The site asks a binder to solve two chemical problems in a small space. Its middle is greasy, with phenylalanine, methionine, valine and proline side chains that do best when covered and kept from water. Around them stand arginine, lysine, glutamate, glutamine, histidine and tyrosine, which lose their hold on water when a binder settles over them and need a charge or a hydrogen bond in return. A good binder has to cover the first group without stranding the second.

The target was the adaptor protein ClpS core domain-containing protein from Mesangiospermae, possibly just one domain of it. ClpS proteins are known for handing certain proteins to the Clp protease for breakdown. Nobody has measured any of the binding described here: structures and outcomes alike were computed, and they remain predictions.

Target sequence: MKDKRGTGSGDSYRVLLIDDTRHSEKLVAKVLPQVVPSVTPDDARKLFHESREHGMAIVIVTVKEHAEFYAQMMVRGGLRSTIEPDSSTL

Starting binder, a 93-residue minibinder: SAEARLIRLVDDGYHYFVEAADVIRAGGDDADEIMDEAWDELQEVRAELRARARTPRMRRIVRRAMAAMKEVLRDGYVDYKREMRRRRARRRR

Predicted complex (target, then binder):
Amino acid sequence: MKDKRGTGSGDSYRVLLIDDTRHSEKLVAKVLPQVVPSVTPDDARKLFHESREHGMAIVIVTVKEHAEFYAQMMVRGGLRSTIEPDSSTL
Amino acid sequence: SAEARLIRLVDDGYHYFVEAADVIRAGGDDADEIMDEAWDELQEVRAELRARARTPRMRRIVRRAMAAMKEVLRDGYVDYKREMRRRRARRRR
Repeated sequence: MKDKRGTGSGDSYRVLLIDDTRHSEKLVAKVLPQVVPSVTPDDARKLFHESREHGMAIVIVTVKEHAEFYAQMMVRGGLRSTIEPDSSTL
Repeated sequence: SAEARLIRLVDDGYHYFVEAADVIRAGGDDADEIMDEAWDELQEVRAELRARARTPRMRRIVRRAMAAMKEVLRDGYVDYKREMRRRRARRRR
């Protein structure tokens, strides 16, 4: 059977947009949709403002290897990004 | 028609990035550089396709096509990185 899988919390990571003085609404609205296909320019604008107000915003939650990829491409595009495990509250 | 021409450009672009992903997956010394170059080429292809997308339907086609091309490159690069991790883990033996 499929007993080798751990809990779902080990499989999910948040990709974060971290507030940075180099960010602008225009830059984030350009880069985020280029990197993360499911993010529209309007979504990106909201995420920029959320990151400005709260220090960070969650861009997407996905498997670790994809989250690592997205964060890398965001950084390459001029955005500050990191990933973190998605905490399960069960 | 304009939509038919757009679809042909999409198909050509997709095949190009499938080939690029295969090269990256093979993991030569320059895989990271090839990935960076391919990623930049995606943005150029997007610009070209968007310029031709004159209707909401055509813009939707472009959006879905770009997502597919990005996923192909992503998967190739993830496969490459996974193999590099496996090689490093084996060296501990």

In the starting model, two binder helices did the work. On helix 2, M35 and W39 covered the target's F69, while D36 and D40 both paired with its R76. On helix 3, A67 and K70 sat by P37, R74 and Y77 reached F69, and V78, R82 and R85 gathered around E65. This design was the first baseline, and each round tested its swaps on the baseline of the moment.

Round 1 was R74W. On the matter of R74W, binding was predicted to suffer badly, so the baseline stayed. R74, midway along helix 3, had lain against the target's H66 and F69 and hydrogen-bonded to Y70. The model could not place W74 with confidence. Tryptophan is large and aromatic but has no positive charge, and that loss probably mattered.

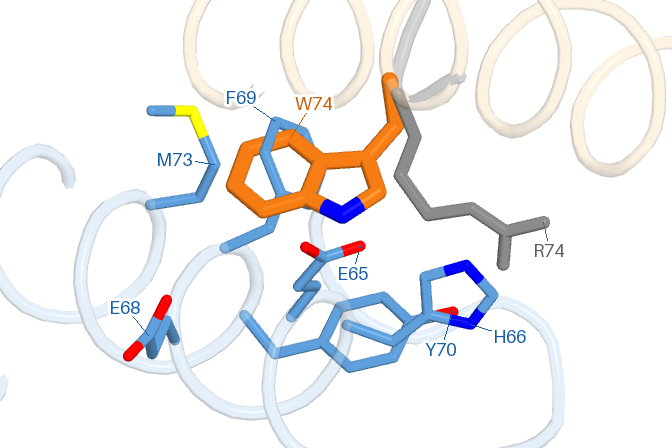
The R74W swap in orange over the old arginine in gray, laid onto the earlier pose, with the target's E65, H66, E68, F69, Y70 and M73 in blue. Here and below, any dashes link polar atoms that lie close in one sampled model; the text goes by what most predictions agree on, which may be fewer bonds.

Round 2 paired A67G with D75S. In this model, the pair appeared to leave the binder much worse at binding the target, and the baseline stayed. A67, near the start of the helix 3 contact stretch, had touched P37, while D75 had only brushed H66. Neither new residue was placed reliably. Glycine has no side chain to cover a proline, and serine lacks aspartate's charge, but the round could not say which change did the harm.

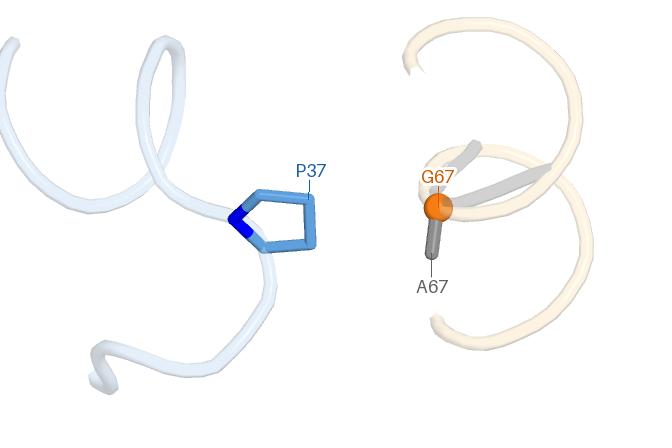
The A67G swap, laid onto the earlier pose, beside the target's P37.

Round 3 was R74N. The target was predicted to associate far less readily with the R74N variant than with the baseline, which was kept. The arginine's contacts with H66, F69 and Y70 were again at stake, and N74 had no dependable position. Asparagine is polar but short and uncharged, so it probably could not replace both the arginine's reach and its charge.

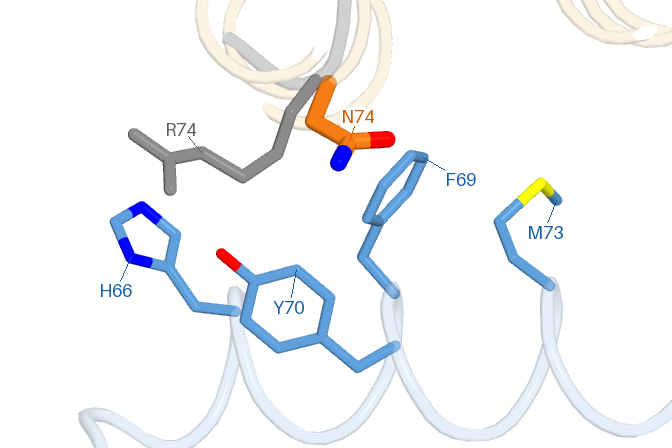
The R74N swap, laid onto the earlier pose, with the target's H66, F69, Y70 and M73.

Round 4 was M35F. With M35F installed, the binder was expected to prove a far inferior one, and the baseline stood. M35, at the first contact position of helix 2, had rested on F69. The model gave no trustworthy placement for F35. Both side chains are greasy, so greasiness alone was not enough; the stiffer aromatic ring may have fitted less well than flexible methionine.

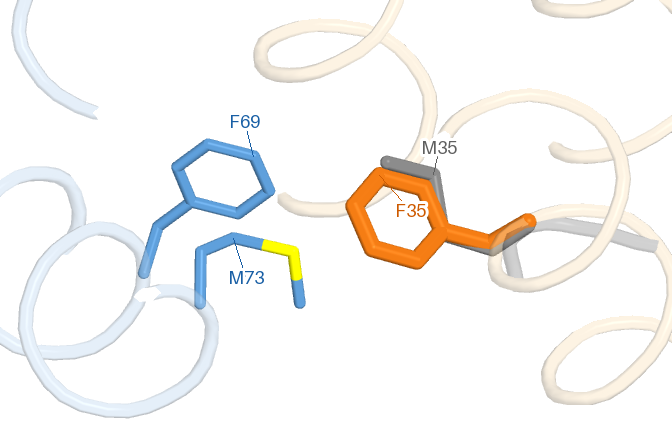
The M35F swap, laid onto the earlier pose, near the target's F69 and M73.

Round 5 was D36E. For D36E vs. the baseline, the predicted binding advantage went plainly to the baseline, which stayed. D36, next to M35 on helix 2, had formed a salt bridge with R76, and its backbone had hydrogen-bonded to the same arginine. E36 could not be placed with confidence. Glutamate keeps the negative charge but is longer, so size as well as charge probably counted here.

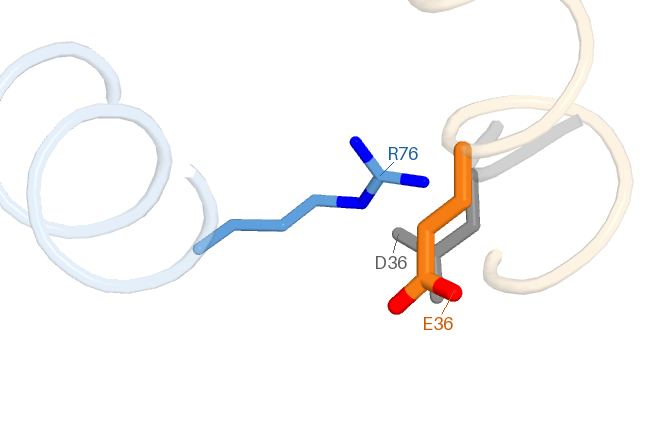
The D36E swap beside the target's R76.

Round 6 was R74S. The model output for R74S was badly impaired predicted binding, and the baseline was unchanged. The same arginine contacts with H66, F69 and Y70 were put at risk, and S74 had no reliable pose. Serine can hydrogen-bond, but it is small and neutral, which probably left most of the arginine's work undone.

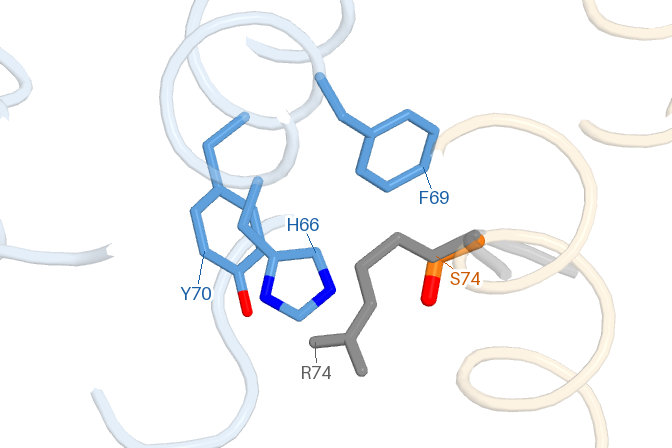
The R74S swap with the target's H66, F69 and Y70.

Round 7 was R74Y. On the matter of R74Y, binding was again predicted to suffer badly, and the baseline stayed. Tyrosine offers an aromatic ring for H66 and F69 and a hydroxyl that could hydrogen-bond, yet Y74 was not confidently placed. What it lacks is the positive charge, the likeliest common thread with the earlier swaps at this position.

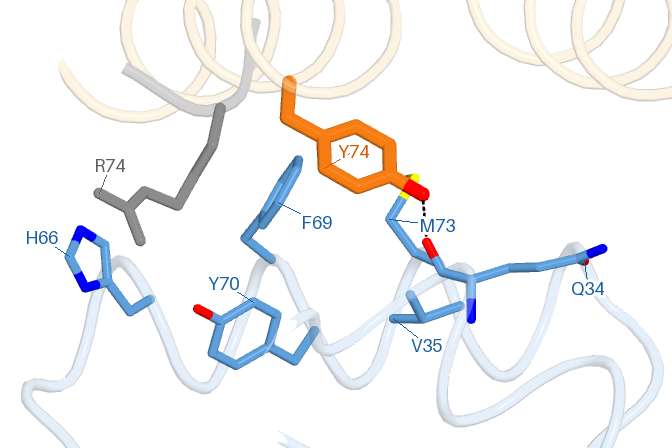
The R74Y swap with the target's Q34, V35, H66, F69, Y70 and M73.

Round 8 was R82Q. In this model, R82Q appeared to leave the binder plainly worse at binding the target, so the baseline held. R82, toward the far end of helix 3, had made a salt bridge with E65. Q82 had no dependable placement. Glutamine is uncharged and not greasy either, so it may have given up the ion pair without offering much cover in exchange.

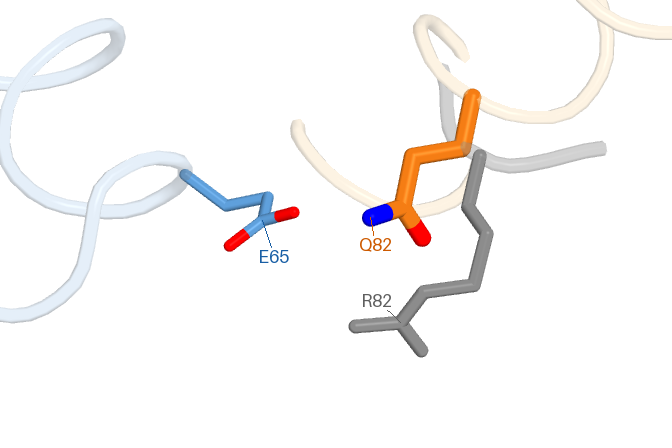
The R82Q swap next to the target's E65.

Round 9 paired R46F with A47E. The target was predicted to associate more readily with this variant than with the baseline, by a plain margin, and the double variant became the new baseline. Both positions lie on helix 2, beyond the residues that gripped the target, and neither had a lasting contact before or after. The contacts therefore did not explain the gain, and it could not be divided between the two swaps.

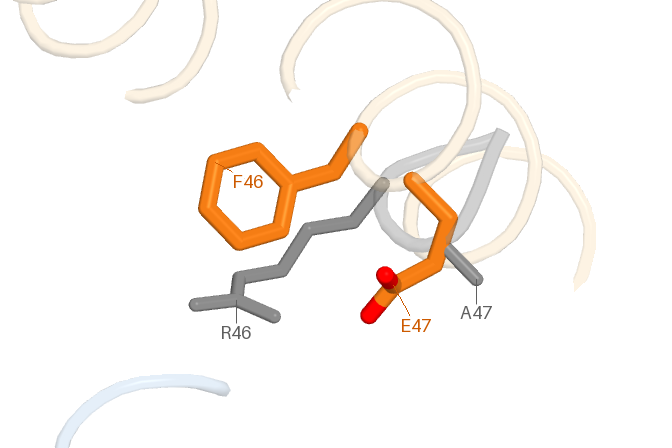
The R46F and A47E swaps on helix 2, with no target residue close enough to be drawn.

Round 10 was R50Q. With R50Q installed, the binder was expected to prove a superior one, again by a plain margin, and it became the baseline. Residue 50 sits one turn past F46 on helix 2 and held no lasting contact with the target as arginine or as glutamine. The swap removed a positive charge, but nothing at the interface showed why that should help.

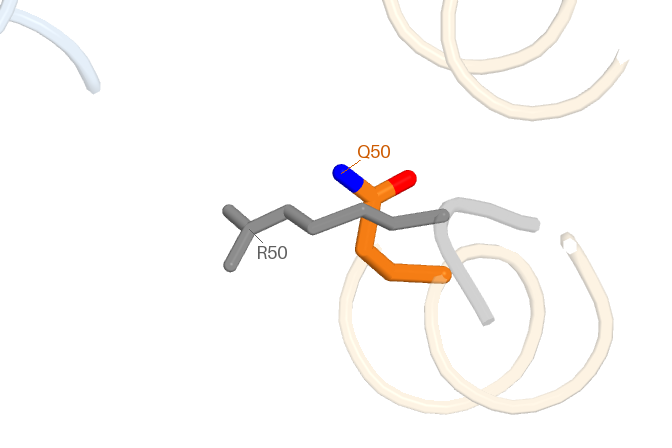
The R50Q swap, with no target residue close enough to be drawn.

Round 11 paired V78H with R85Y. For the pair vs. the baseline, the predicted binding advantage went heavily to the baseline, which was kept. On helix 3, V78 had lain against E65, and R85 had formed salt bridges with E65 and E68. Neither replacement was confidently placed. The pair traded a compact greasy side chain for a polar ring and gave up a positive charge near two acids; which loss weighed more was unclear.

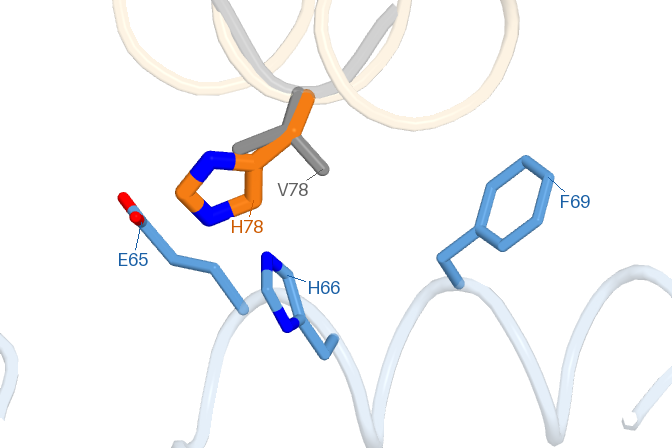
The V78H swap, laid onto the earlier pose, with the target's E65, H66 and F69.

Round 12 was K70V. The model output for K70V was greatly improved predicted binding, and this variant became the baseline. K70's side chain had hydrogen-bonded to the backbone of Q34; V70 lay against P37 instead. Elsewhere, W39 gained contact with V35 and F46 with Q34, while R85 lost its salt bridge with E68. A greasy valine probably suits a proline better than a charged lysine does.

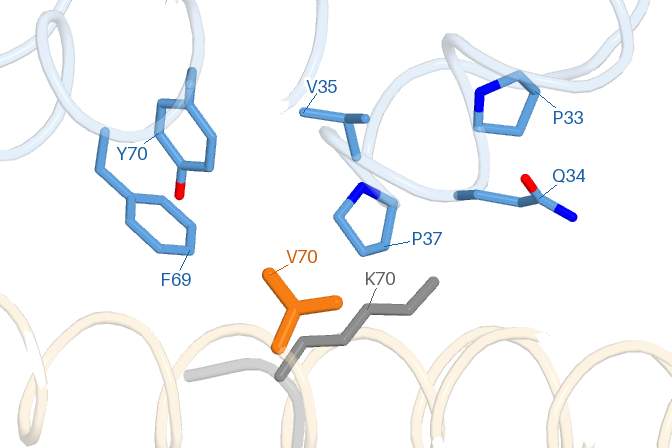
The K70V swap with the target's P33, Q34, V35, P37, F69 and Y70.

Round 13 paired D40Q with R74V. On the matter of this pair, binding was predicted to suffer badly, and the baseline stayed. Q40, on helix 2, lost D40's salt bridge with R76. V74 still touched H66 and F69 but lost Y70. D36's backbone hydrogen bond to R76 also went, as did contacts from W39 and Q43, and new touches from F46, R63 and D75 did not make up for it. Two charges had gone at once, so the blame could not be split.

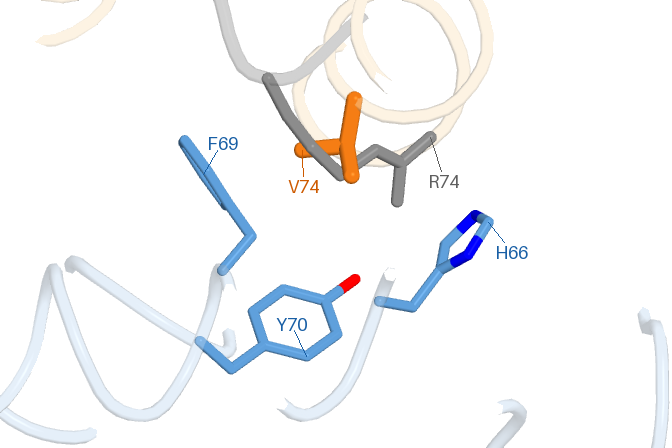
The R74V swap with the target's H66, F69 and Y70.

Round 14 was R82L. In this model, R82L appeared to leave the binder about as good at binding the target as before, and the baseline was retained. R82 had both touched E65 and paired with its charge; L82 kept only the touch, while R85 regained its salt bridge with E68. Leucine's greasy surface may have offset the lost charge, something glutamine could not offer.

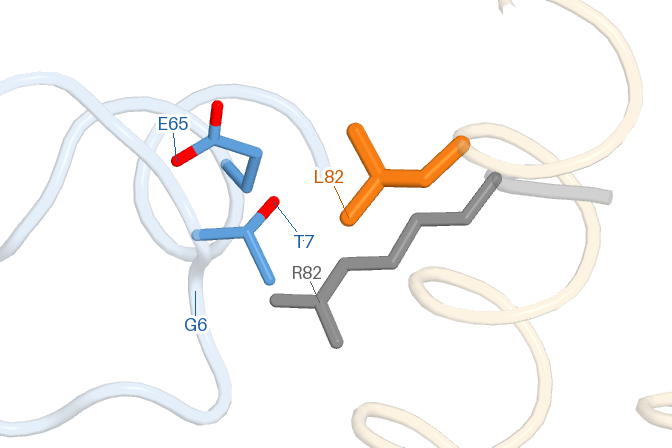
The R82L swap with the target's G6, T7 and E65.

Round 15 was F46L. The target was predicted to associate about as readily with the F46L variant as with the baseline, which was kept. Both side chains lay against Q34. With leucine, D36 also touched R76 and E47 formed a salt bridge with K30, but neither brought a predicted gain. Both residues are large and greasy, which probably explains the match.

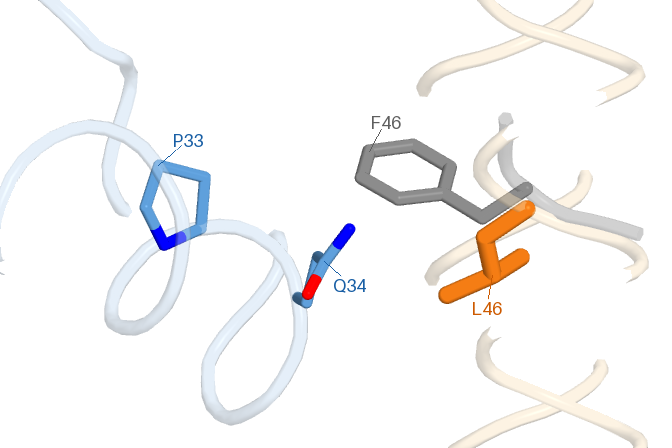
The F46L swap with the target's P33 and Q34.

Round 16 was R74N, now tried on the newer baseline. With R74N installed, the binder was expected to prove a far inferior one, and the baseline stayed. R74 had been touching H66, F69 and Y70 and hydrogen-bonding to Y70; N74 could not be placed with confidence. The improved surroundings did not rescue asparagine, probably for the same reason: it is too short and has no charge.

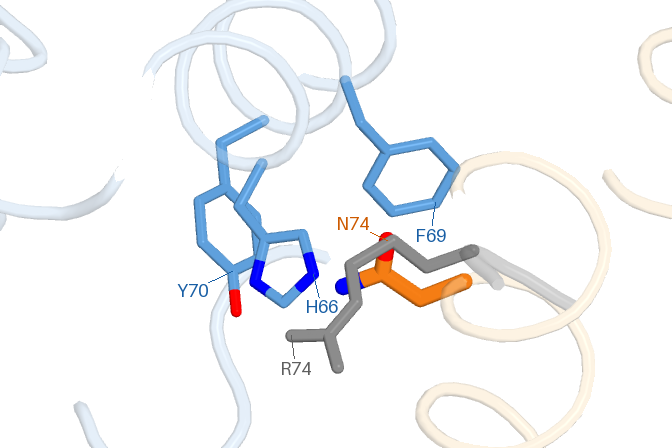
The R74N swap on the newer baseline, with the target's H66, F69 and Y70.

Round 17 was R85T. For R85T vs. the baseline, predicted binding was about a tie, and the baseline was kept. R85, near the end of helix 3, had paired with E65, and T85 made no lasting contact. R82 also pairs with E65 in the baseline, so the second positive charge was probably spare.

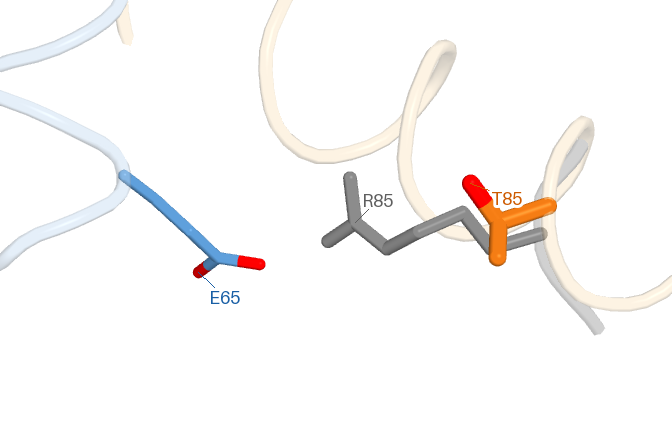
The R85T swap near the target's E65.

Round 18 was V78A. The model output for V78A was badly impaired predicted binding, and the baseline stayed. A78 still touched E65, and D36, V70 and Y77 even picked up contacts with R76, F69 and Q72. The contact changes therefore did not explain the drop; alanine's smaller greasy surface may be part of it.

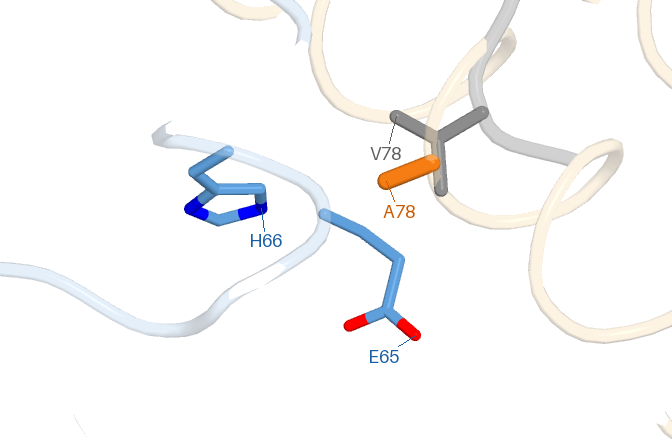
The V78A swap with the target's E65 and H66.

The best design overall was the baseline set in round 12, carrying R46F, A47E, R50Q and K70V. It was predicted to bind far better than the starting design.

Final binder: SAEARLIRLVDDGYHYFVEAADVIRAGGDDADEIMDEAWDELQEVFEELQARARTPRMRRIVRRAMAAMVEVLRDGYVDYKREMRRRRARRRR

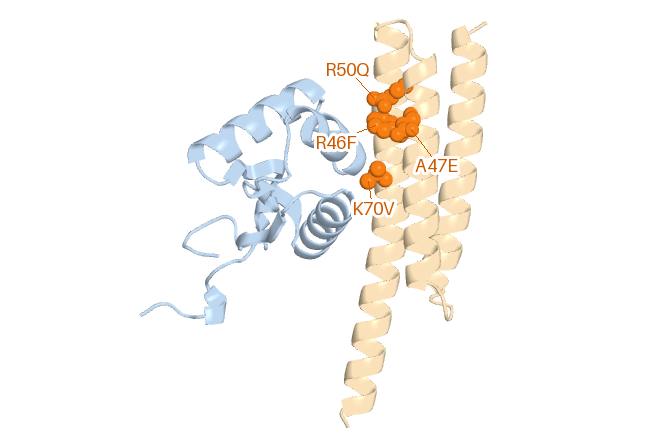
The whole final complex, target in pale blue and binder in pale orange, with the side chains that differ from the start shown as orange spheres.

Taken together, the predictions favor a binder that puts a long, positively charged side chain at position 74, where it can lie along H66 and F69 and hydrogen-bond to Y70. Arginine filled that role, and aromatic, small polar and greasy replacements all fell far behind, although valine was tried only alongside D40Q. Position 78 favors valine: alanine alone was far worse, and histidine failed in company with R85Y. At position 35, facing F69, flexible methionine was favored over phenylalanine.

The target's R76 wants a negative charge, and at position 36 aspartate was favored over the longer glutamate. D40 pairs with R76 too, but its own worth is less certain because it was changed only together with R74. By P37, the predictions favor a compact greasy residue at position 70 over lysine. Alanine at 67 touches the same proline, though its one test was shared with D75S.

Around E65 there is more freedom. Threonine did as well as arginine at 85, and leucine matched arginine at 82, while glutamine at 82 was worse on an earlier baseline. At position 46, phenylalanine and leucine were equals against Q34. The gains from R46F with A47E, and from R50Q, came without contacts to account for them, so they are better kept as observations than taught as rules. W39, Q43 and Y77 also touch the target but were never varied, so their importance is untested.

What to avoid, on these predictions, is giving up the arginine at 74, trimming the valine at 78, or assuming that a swap which keeps the charge or the greasiness will also keep the fit.